# Fitting a minibinder to an SRPBCC family protein

How does a small helical protein grip a surface that is part oily and part charged? The site on this SRPBCC family protein from Actinomycetota centres on a helical stretch rich in alanine and leucine, bordered by loops and strands. Alanines offer little to hold, while nearby charged groups need water or a polar partner.

Every structure and every judgement about binding here is a computational prediction, with nothing measured.

Target sequence: MAEFTNEILIDAPAREVWAVVGAAERQAEWFPGMVSSTVEDGIRTIGTAAGGFLLEKILSVDHEQMRFEYTITGPLQFEHHLGSLQVESEGGSSRVSYRQEIRPEALTYALRAATGDALFGLKDLVETGTYSRGFQPANGG

Starting minibinder: PSMMDILQMYKDVMDNPDLTAAEKREKALEVIKKLKEYAKENGDAIAQEFADHMERMVDPFVELVS

Predicted complex (target, then binder):
């Protein structure tokens, strides 16, 4: 079982950050490589830029605590997966913590890369009002 | 090799305390290239997405674990 957390500071009030994070259908606006995000009956379907998709079960959306939890159900098969996002106020800014629990552990750095890239995308969207990293065809670098 | 074998190679590079930052970067990019080849040969869009994220995050991760 691998557990890790990526964190980022975003120069915006926590409620502005949560308006994005807490809306499951908005994930493609900030998560690099995602081109669509739809939610039906608690299942999020994500279309990816490379033509694939992911299915996720939304486990909880706590608007009071600003916490979002989900699990990937396929087609990529995990022995275990839990993803969680927590938004917290930090002065006039926000701290966003993106935690993962995964098995098998071979997936550690792939997931750490994806979720770290996503936090940069979230910061760009919230601070600039534009999505400028990771949602570019051709390259991200 | 399978996608999981290639991802294990990447983890082994990043977790190796005997590699310098420059060596980790070089070896990590070689493994990412293998993952891209795997994705192309197998039509595996998820492997391609992982490879793209991993490539974008190589420098931050090498800095973090070095």
């Amino acid at each position: 079982m691998a557990e890790f957390t990526n964190e980022i500071l975003i120069d915006a009030p926590a409620r502005e950050v949560w308006a994005v994070v807490g809306a499951a259908e908005r994930q493609a606006e900030w998560f690099p490589g995602m081109v669509s995000s739809t939610v039906e009956d608690g299942i999020r379907t994500i279309g990816t830029a490379a033509g694939g998709f992911l299915l996720e079960k939304i486990l909880s959306v706590d608007h009071e605590q600003m916490r979002f939890e989900y699990t990937i159900t396929g087609p990529l098969q995990f022995e275990h997966h839990l993803g969680s996002l927590q938004v917290e106020s930090e002065g006039g800014s926000s701290r966003v913590s993106y935690r993962q629990e995964i098995r098998p552990e071979a997936l550690t750095y792939a997931l750490r890369a994806a979720t770290g890239d996503a936090l940069f995308g979230l910061k760009d969207l919230v601070e600039t009002g534009t999505y400028s990293r990771g949602f570019q065809p051709a390259n991200g670098g | 090799p399978s996608m999981m074998d290639i991802l294990q190679m990447y983890k082994d590079v990043m977790d190796n305390p005997d590699l310098t930052a420059a060596e980790k970067r070089e070896k990590a990019l070689e493994v990412i290239k293998k993952l891209k080849e795997y994705a192309k040969e197998n039509g595996d869009a998820i492997a391609q997405e992982f490879a793209d994220h991993m490539e974008r995050m190589v420098d931050p991760f090498v800095e973090l674990v070095s």

The 66-residue binder meets the site with helices 1 and 3. Each mutant is made from, and compared with, the parent sequence, meaning the best design so far. Substitutions always name binder residues.

## The face of the target helix

In helix 1, M4 rests on target P104 and L107, and L7 on target A110. What happens with M4V and L7I together?

Result: The modelled interaction gets weaker. V4 and I7 only graze the target, and binder D15 and F50 lose packing on target Y109 and L107, respectively. The β-branched replacements may fit less snugly, though their effects cannot be separated.

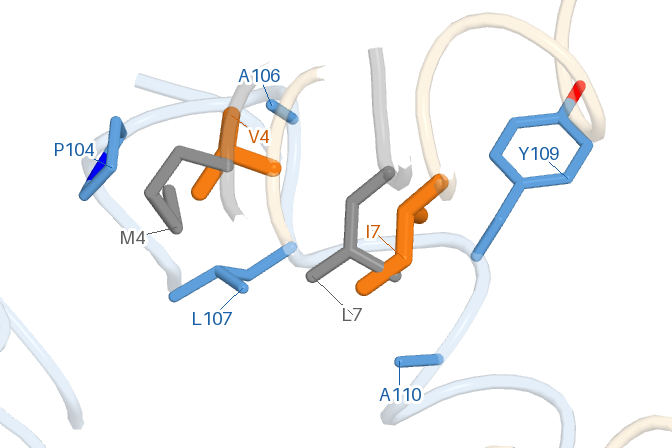
M4V and L7I near target P104, L107 and A110, with old side chains gray, new ones orange and target residues blue. These views use one predicted model apiece and draw its polar contacts as dashes; the text goes by what most predictions agree on, which may be fewer bonds.

Binder F50 lies against target L76, L107, A110 and L111. How does F50Y, which adds a hydroxyl, compare?

Result: Predicted affinity decreases. Y50 exchanges target L107 for A114, and its hydroxyl probably pays a price for leaving water in such oily surroundings.

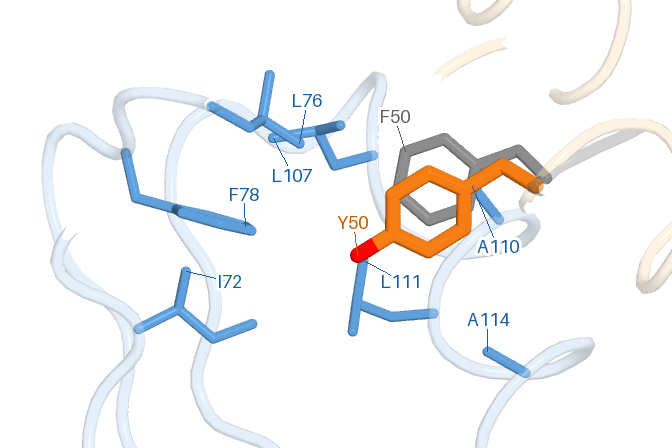
F50Y among target L76, L107, A110, L111 and A114.

Binder M14 touches target Y109, while M54 covers target A110 and A113. What do M14F and M54I do?

Result: This mutant scores below the parent sequence. F14 still meets Y109, but I54 reaches only A110, and binder D15 stops packing on Y109. Either substitution could be responsible.

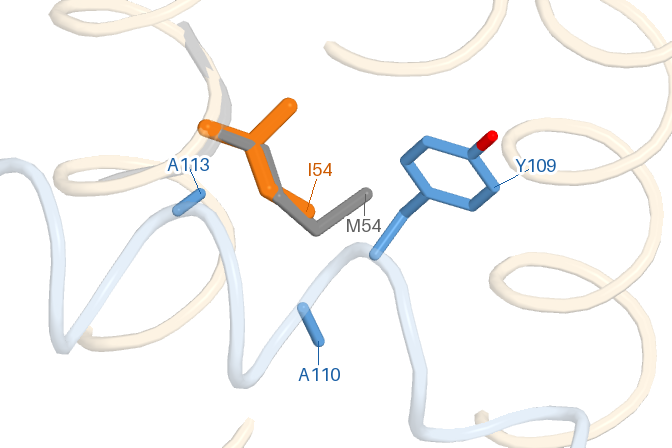
M54I beside target Y109, A110 and A113.

## The loop and strand edge

Binder E49 touches target G33, T48 and A50 and hydrogen-bonds to the backbone of target A49 and A50. Where does E49Y leave the design?

Result: Computed binding stays about level, so E49 remains. Y49 keeps G33 and T48 but loses the hydrogen bonds, and binder F50 slips off target L107. Packing by the ring may offset these losses.

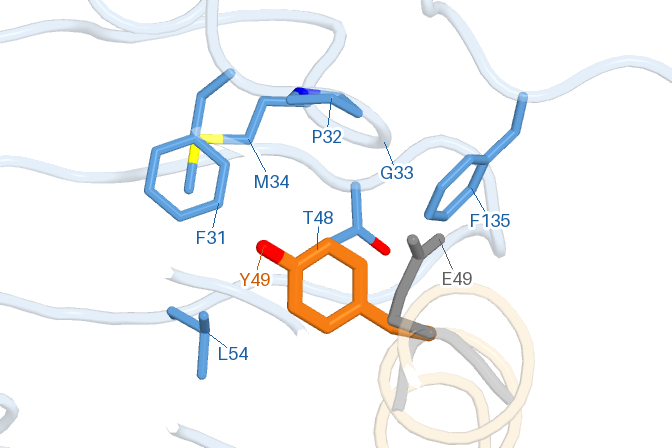
E49Y near target F31, G33, M34 and T48.

What about E49F at that same hydrogen-bonding position, together with M9Q, where the methionine has no lasting target contact?

Result: Predicted affinity increases, and this mutant becomes the parent sequence. F49 lies against target F31, G33, M34 and T48, although binder F50 loses target L107. Unlike tyrosine, phenylalanine engages the nonpolar F31 and M34, a plausible source of the gain. Q9 stays clear of the target, but an indirect contribution is possible.

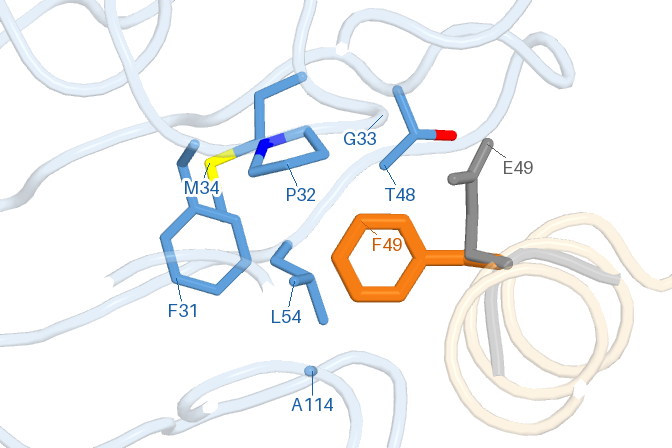
E49F beside target F31, G33, M34 and T48.

With F49 on that patch and binder M54 on target A110 and A113, what follows from F49E plus M54T?

Result: The modelled interaction gets much weaker. E49 recovers its backbone hydrogen bonds and binder F50 regains target L107, but the contacts with target F31 and M34 vanish, and T54 only brushes the two alanines. Losing nonpolar packing in two places probably explains the drop.

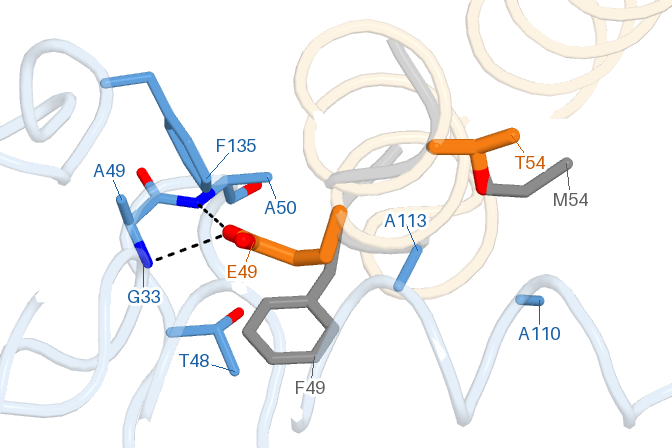
F49E and M54T with target G33, T48, A49, A50, A110 and A113.

## Along helix 3

Binder F61 sits against target Y109, R112 and A113. What is the effect of the smaller side chain in F61L?

Result: Computed binding goes up, and L61 is carried forward. It keeps R112 and A113, and binder L64 now reaches R112 too, although binder M54 loses A113. Leucine may let this end of the helix settle against the hydrocarbon stem of the arginine.

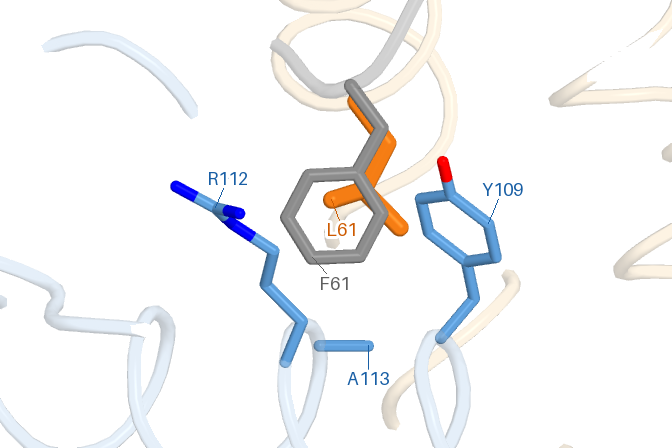
F61L next to target Y109, R112 and A113.

Binder R56 forms a salt bridge with target D117 and touches target F135. Does R56K change anything?

Result: Predicted affinity is essentially unchanged, and R56 stays. K56 loses F135 but preserves the salt bridge, suggesting that either positive side chain serves.

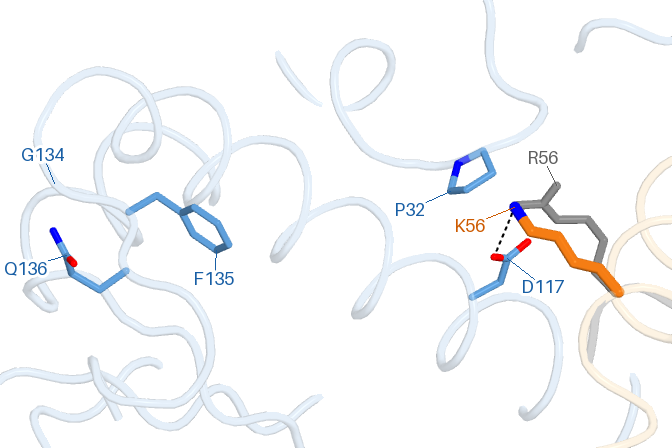
R56K near target D117 and F135.

Binder F50 occupies the patch around target L76, L107, A110 and L111, and L64 leans on target R112. How do F50K and L64Y fare together?

Result: The pair scores below the parent sequence. Y64 retains R112, but K50 hardly touches the leucines. Binder L7 loses target A110, and F49 trades target F31 for F135. A charge among leucines is the likelier culprit, though it is not tested alone.

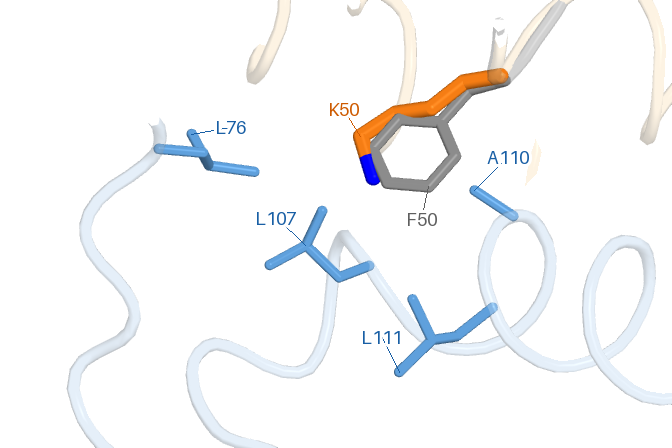
F50K with target L76, L107, A110 and L111.

On the same leucine-rich patch, what does F50M do by itself?

Result: The modelled interaction holds roughly steady, and F50 is kept. M50 packs only on target A110, while binder L7 shifts from target A110 to A106. Beside the tyrosine and lysine mutants, this suggests that nonpolar character matters more here than a ring.

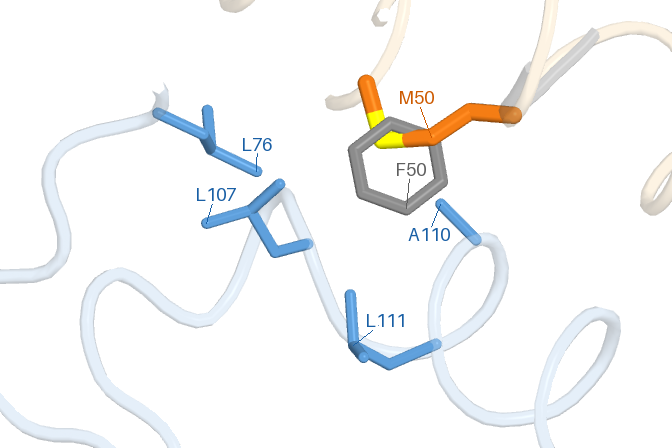
M50 replacing F50 near target L76, L107, A110 and L111.

Binder P60 has no persistent contact with the target. What comes of P60F?

Result: Computed binding hardly moves, so proline stays. F60 reaches target N6 and binder L61 picks up target Y109, but binder R56 stops packing on target D117, and L7 again moves from target A110 to A106. These changes may simply cancel.

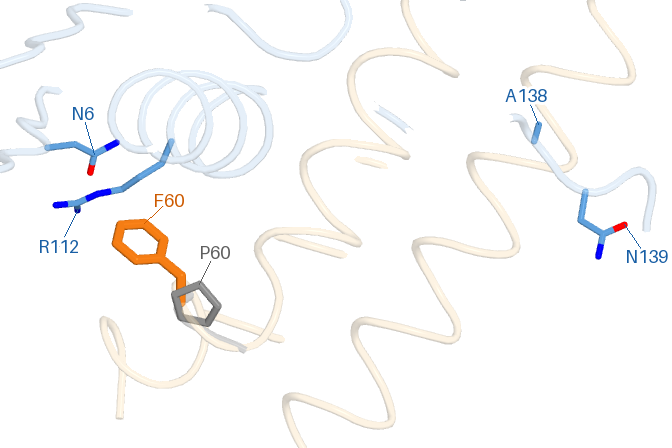
P60F with target N6, R112, A138 and N139.

And what if P60N, at that non-contacting position, accompanies L64E, where leucine touches target R112?

Result: Predicted affinity decreases. Neither new residue holds a contact, so E64 forms no salt bridge with R112. Binder L7 again shifts, K11 loses target T108, and H53 loses target F31. Removing the leucine may contribute, but the substitutions share the outcome.

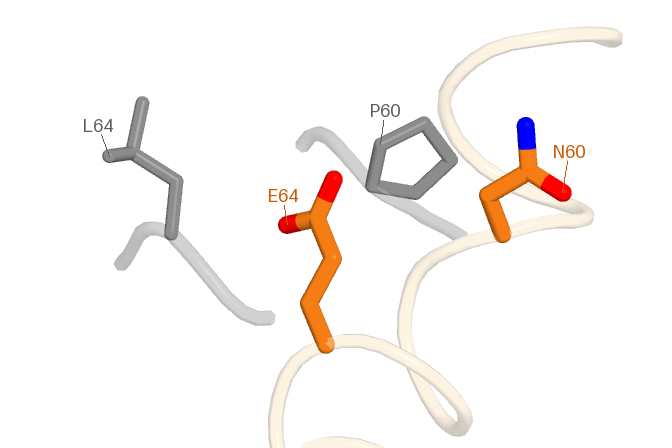
P60N and L64E, with the old binder laid onto the new pose and no target residue close enough to be drawn.

## Around target L76 and A110

Binder L7 now touches target L107 and A110. How does the charge introduced by L7R play out?

Result: The mutant scores about even with the parent sequence, which keeps L7. R7 lies along target A106 and L107, binder M4 adds packing, and binder K11 forms a salt bridge with target E105. Meanwhile, binder R56 and L64 lose packing on target D117 and R112. Arginine's long stem may stand in for leucine.

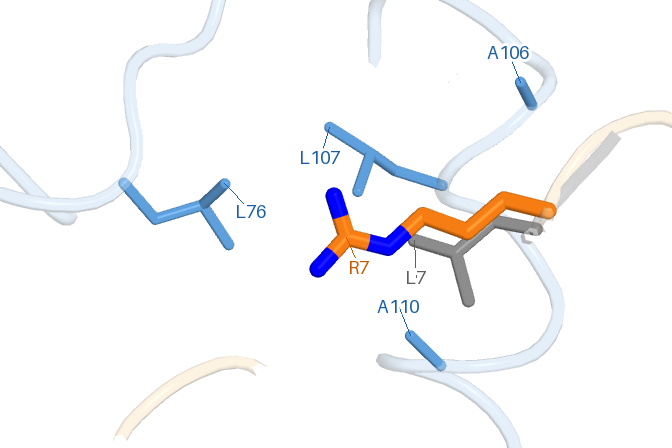
L7R near target L76, A106, L107 and A110.

Binder I46 rests on target L54 and L76. What happens when I46S makes it small and polar?

Result: Predicted affinity shows no clear change, and I46 is retained. S46 only skims those leucines, but binder M3 reaches L76 and binder F49 reaches L54, perhaps compensating.

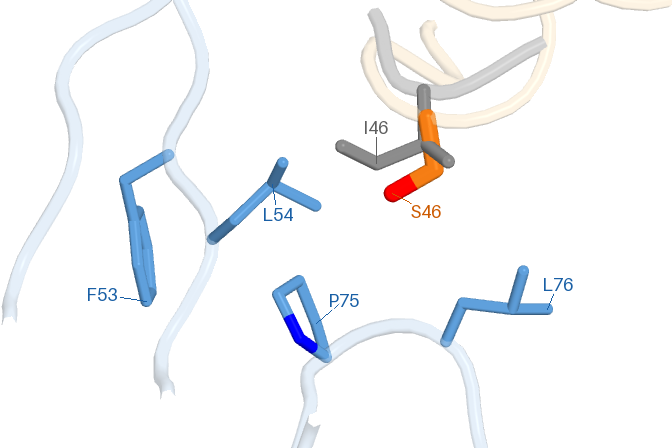
I46S beside target F53, L54, P75 and L76.

In this parent sequence, binder M54 packs only on target A110. What does M54K do?

Result: Computed binding goes down sharply. K54 still touches A110, and binder V65 reaches target E7, but binder F49, M57 and L61 lose target F31, F120 and R112, respectively. A charge without a partner probably disturbs packing across the interface.

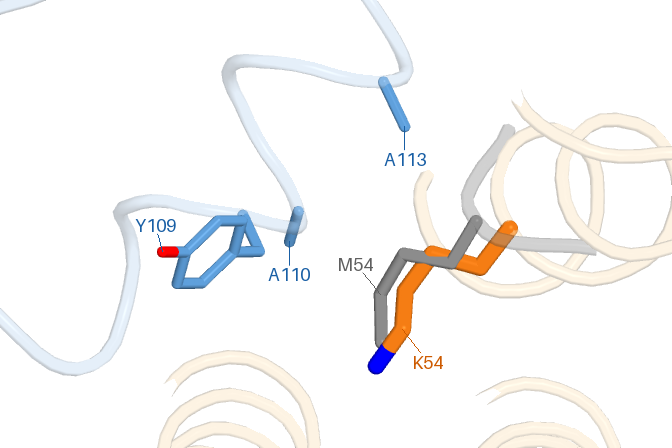
M54K with target Y109, A110 and A113.

How does M54V, a shorter side chain, compare with methionine on target A110?

Result: The modelled interaction is about as strong as before, so M54 stays. V54 contacts target A113 instead, and binder L61 gains target Y109. The position seems to need nonpolar character more than length, which also cautions against blaming isoleucine alone in the M14F and M54I mutant.

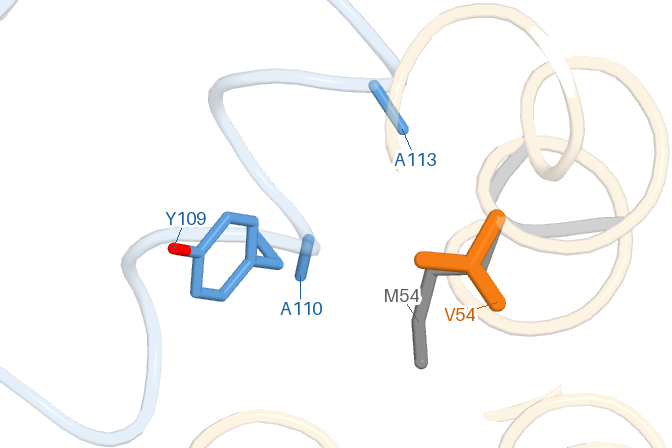
M54V against target Y109, A110 and A113.

## The whole interface

The best design carries M9Q, E49F and F61L. It scores far above the starting binder, and its interface is predicted with confidence.

Final sequence: PSMMDILQQYKDVMDNPDLTAAEKREKALEVIKKLKEYAKENGDAIAQFFADHMERMVDPLVELVS

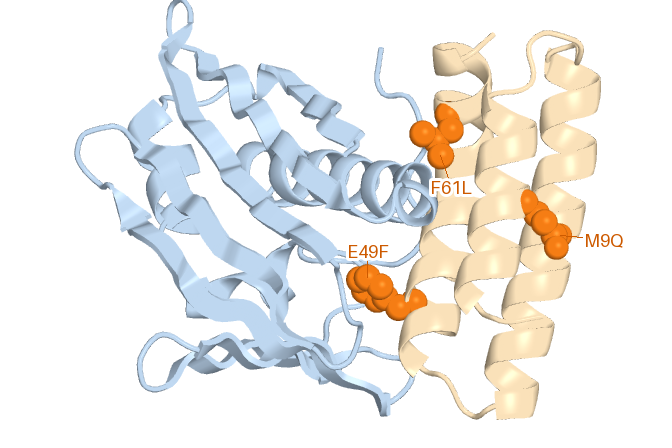
The final complex, with the target pale blue, the binder pale orange and side chains that differ from the start as orange spheres.

So what does this target want? The predictions favor a nonpolar centre on helix 3: phenylalanine at binder position 49 against target F31 and M34, phenylalanine or methionine at 50 by the leucine patch, and methionine or valine at 54 over the alanines. Leucine is preferred to phenylalanine at 61, where it joins L64 on target R112.

Polar contacts flank that centre. Binder H53 hydrogen-bonds to target D117 and the P32 backbone, and arginine or lysine at 56 pairs with D117. Binder Y10, K11, M14 and D15 surround target Y109, and M57 reaches target F120. Of the residues in these two groups, only R56 is varied alone, so the needs of the others remain uncertain.

Binder positions 7, 46 and 60 each tolerate a very different side chain. The predictions argue most clearly against a charge at 54 and a hydroxyl on the ring at 50. With less certainty, they also disfavor lysine at 50, threonine at 54, glutamate at 64, and β-branched residues at 4 and 7 together.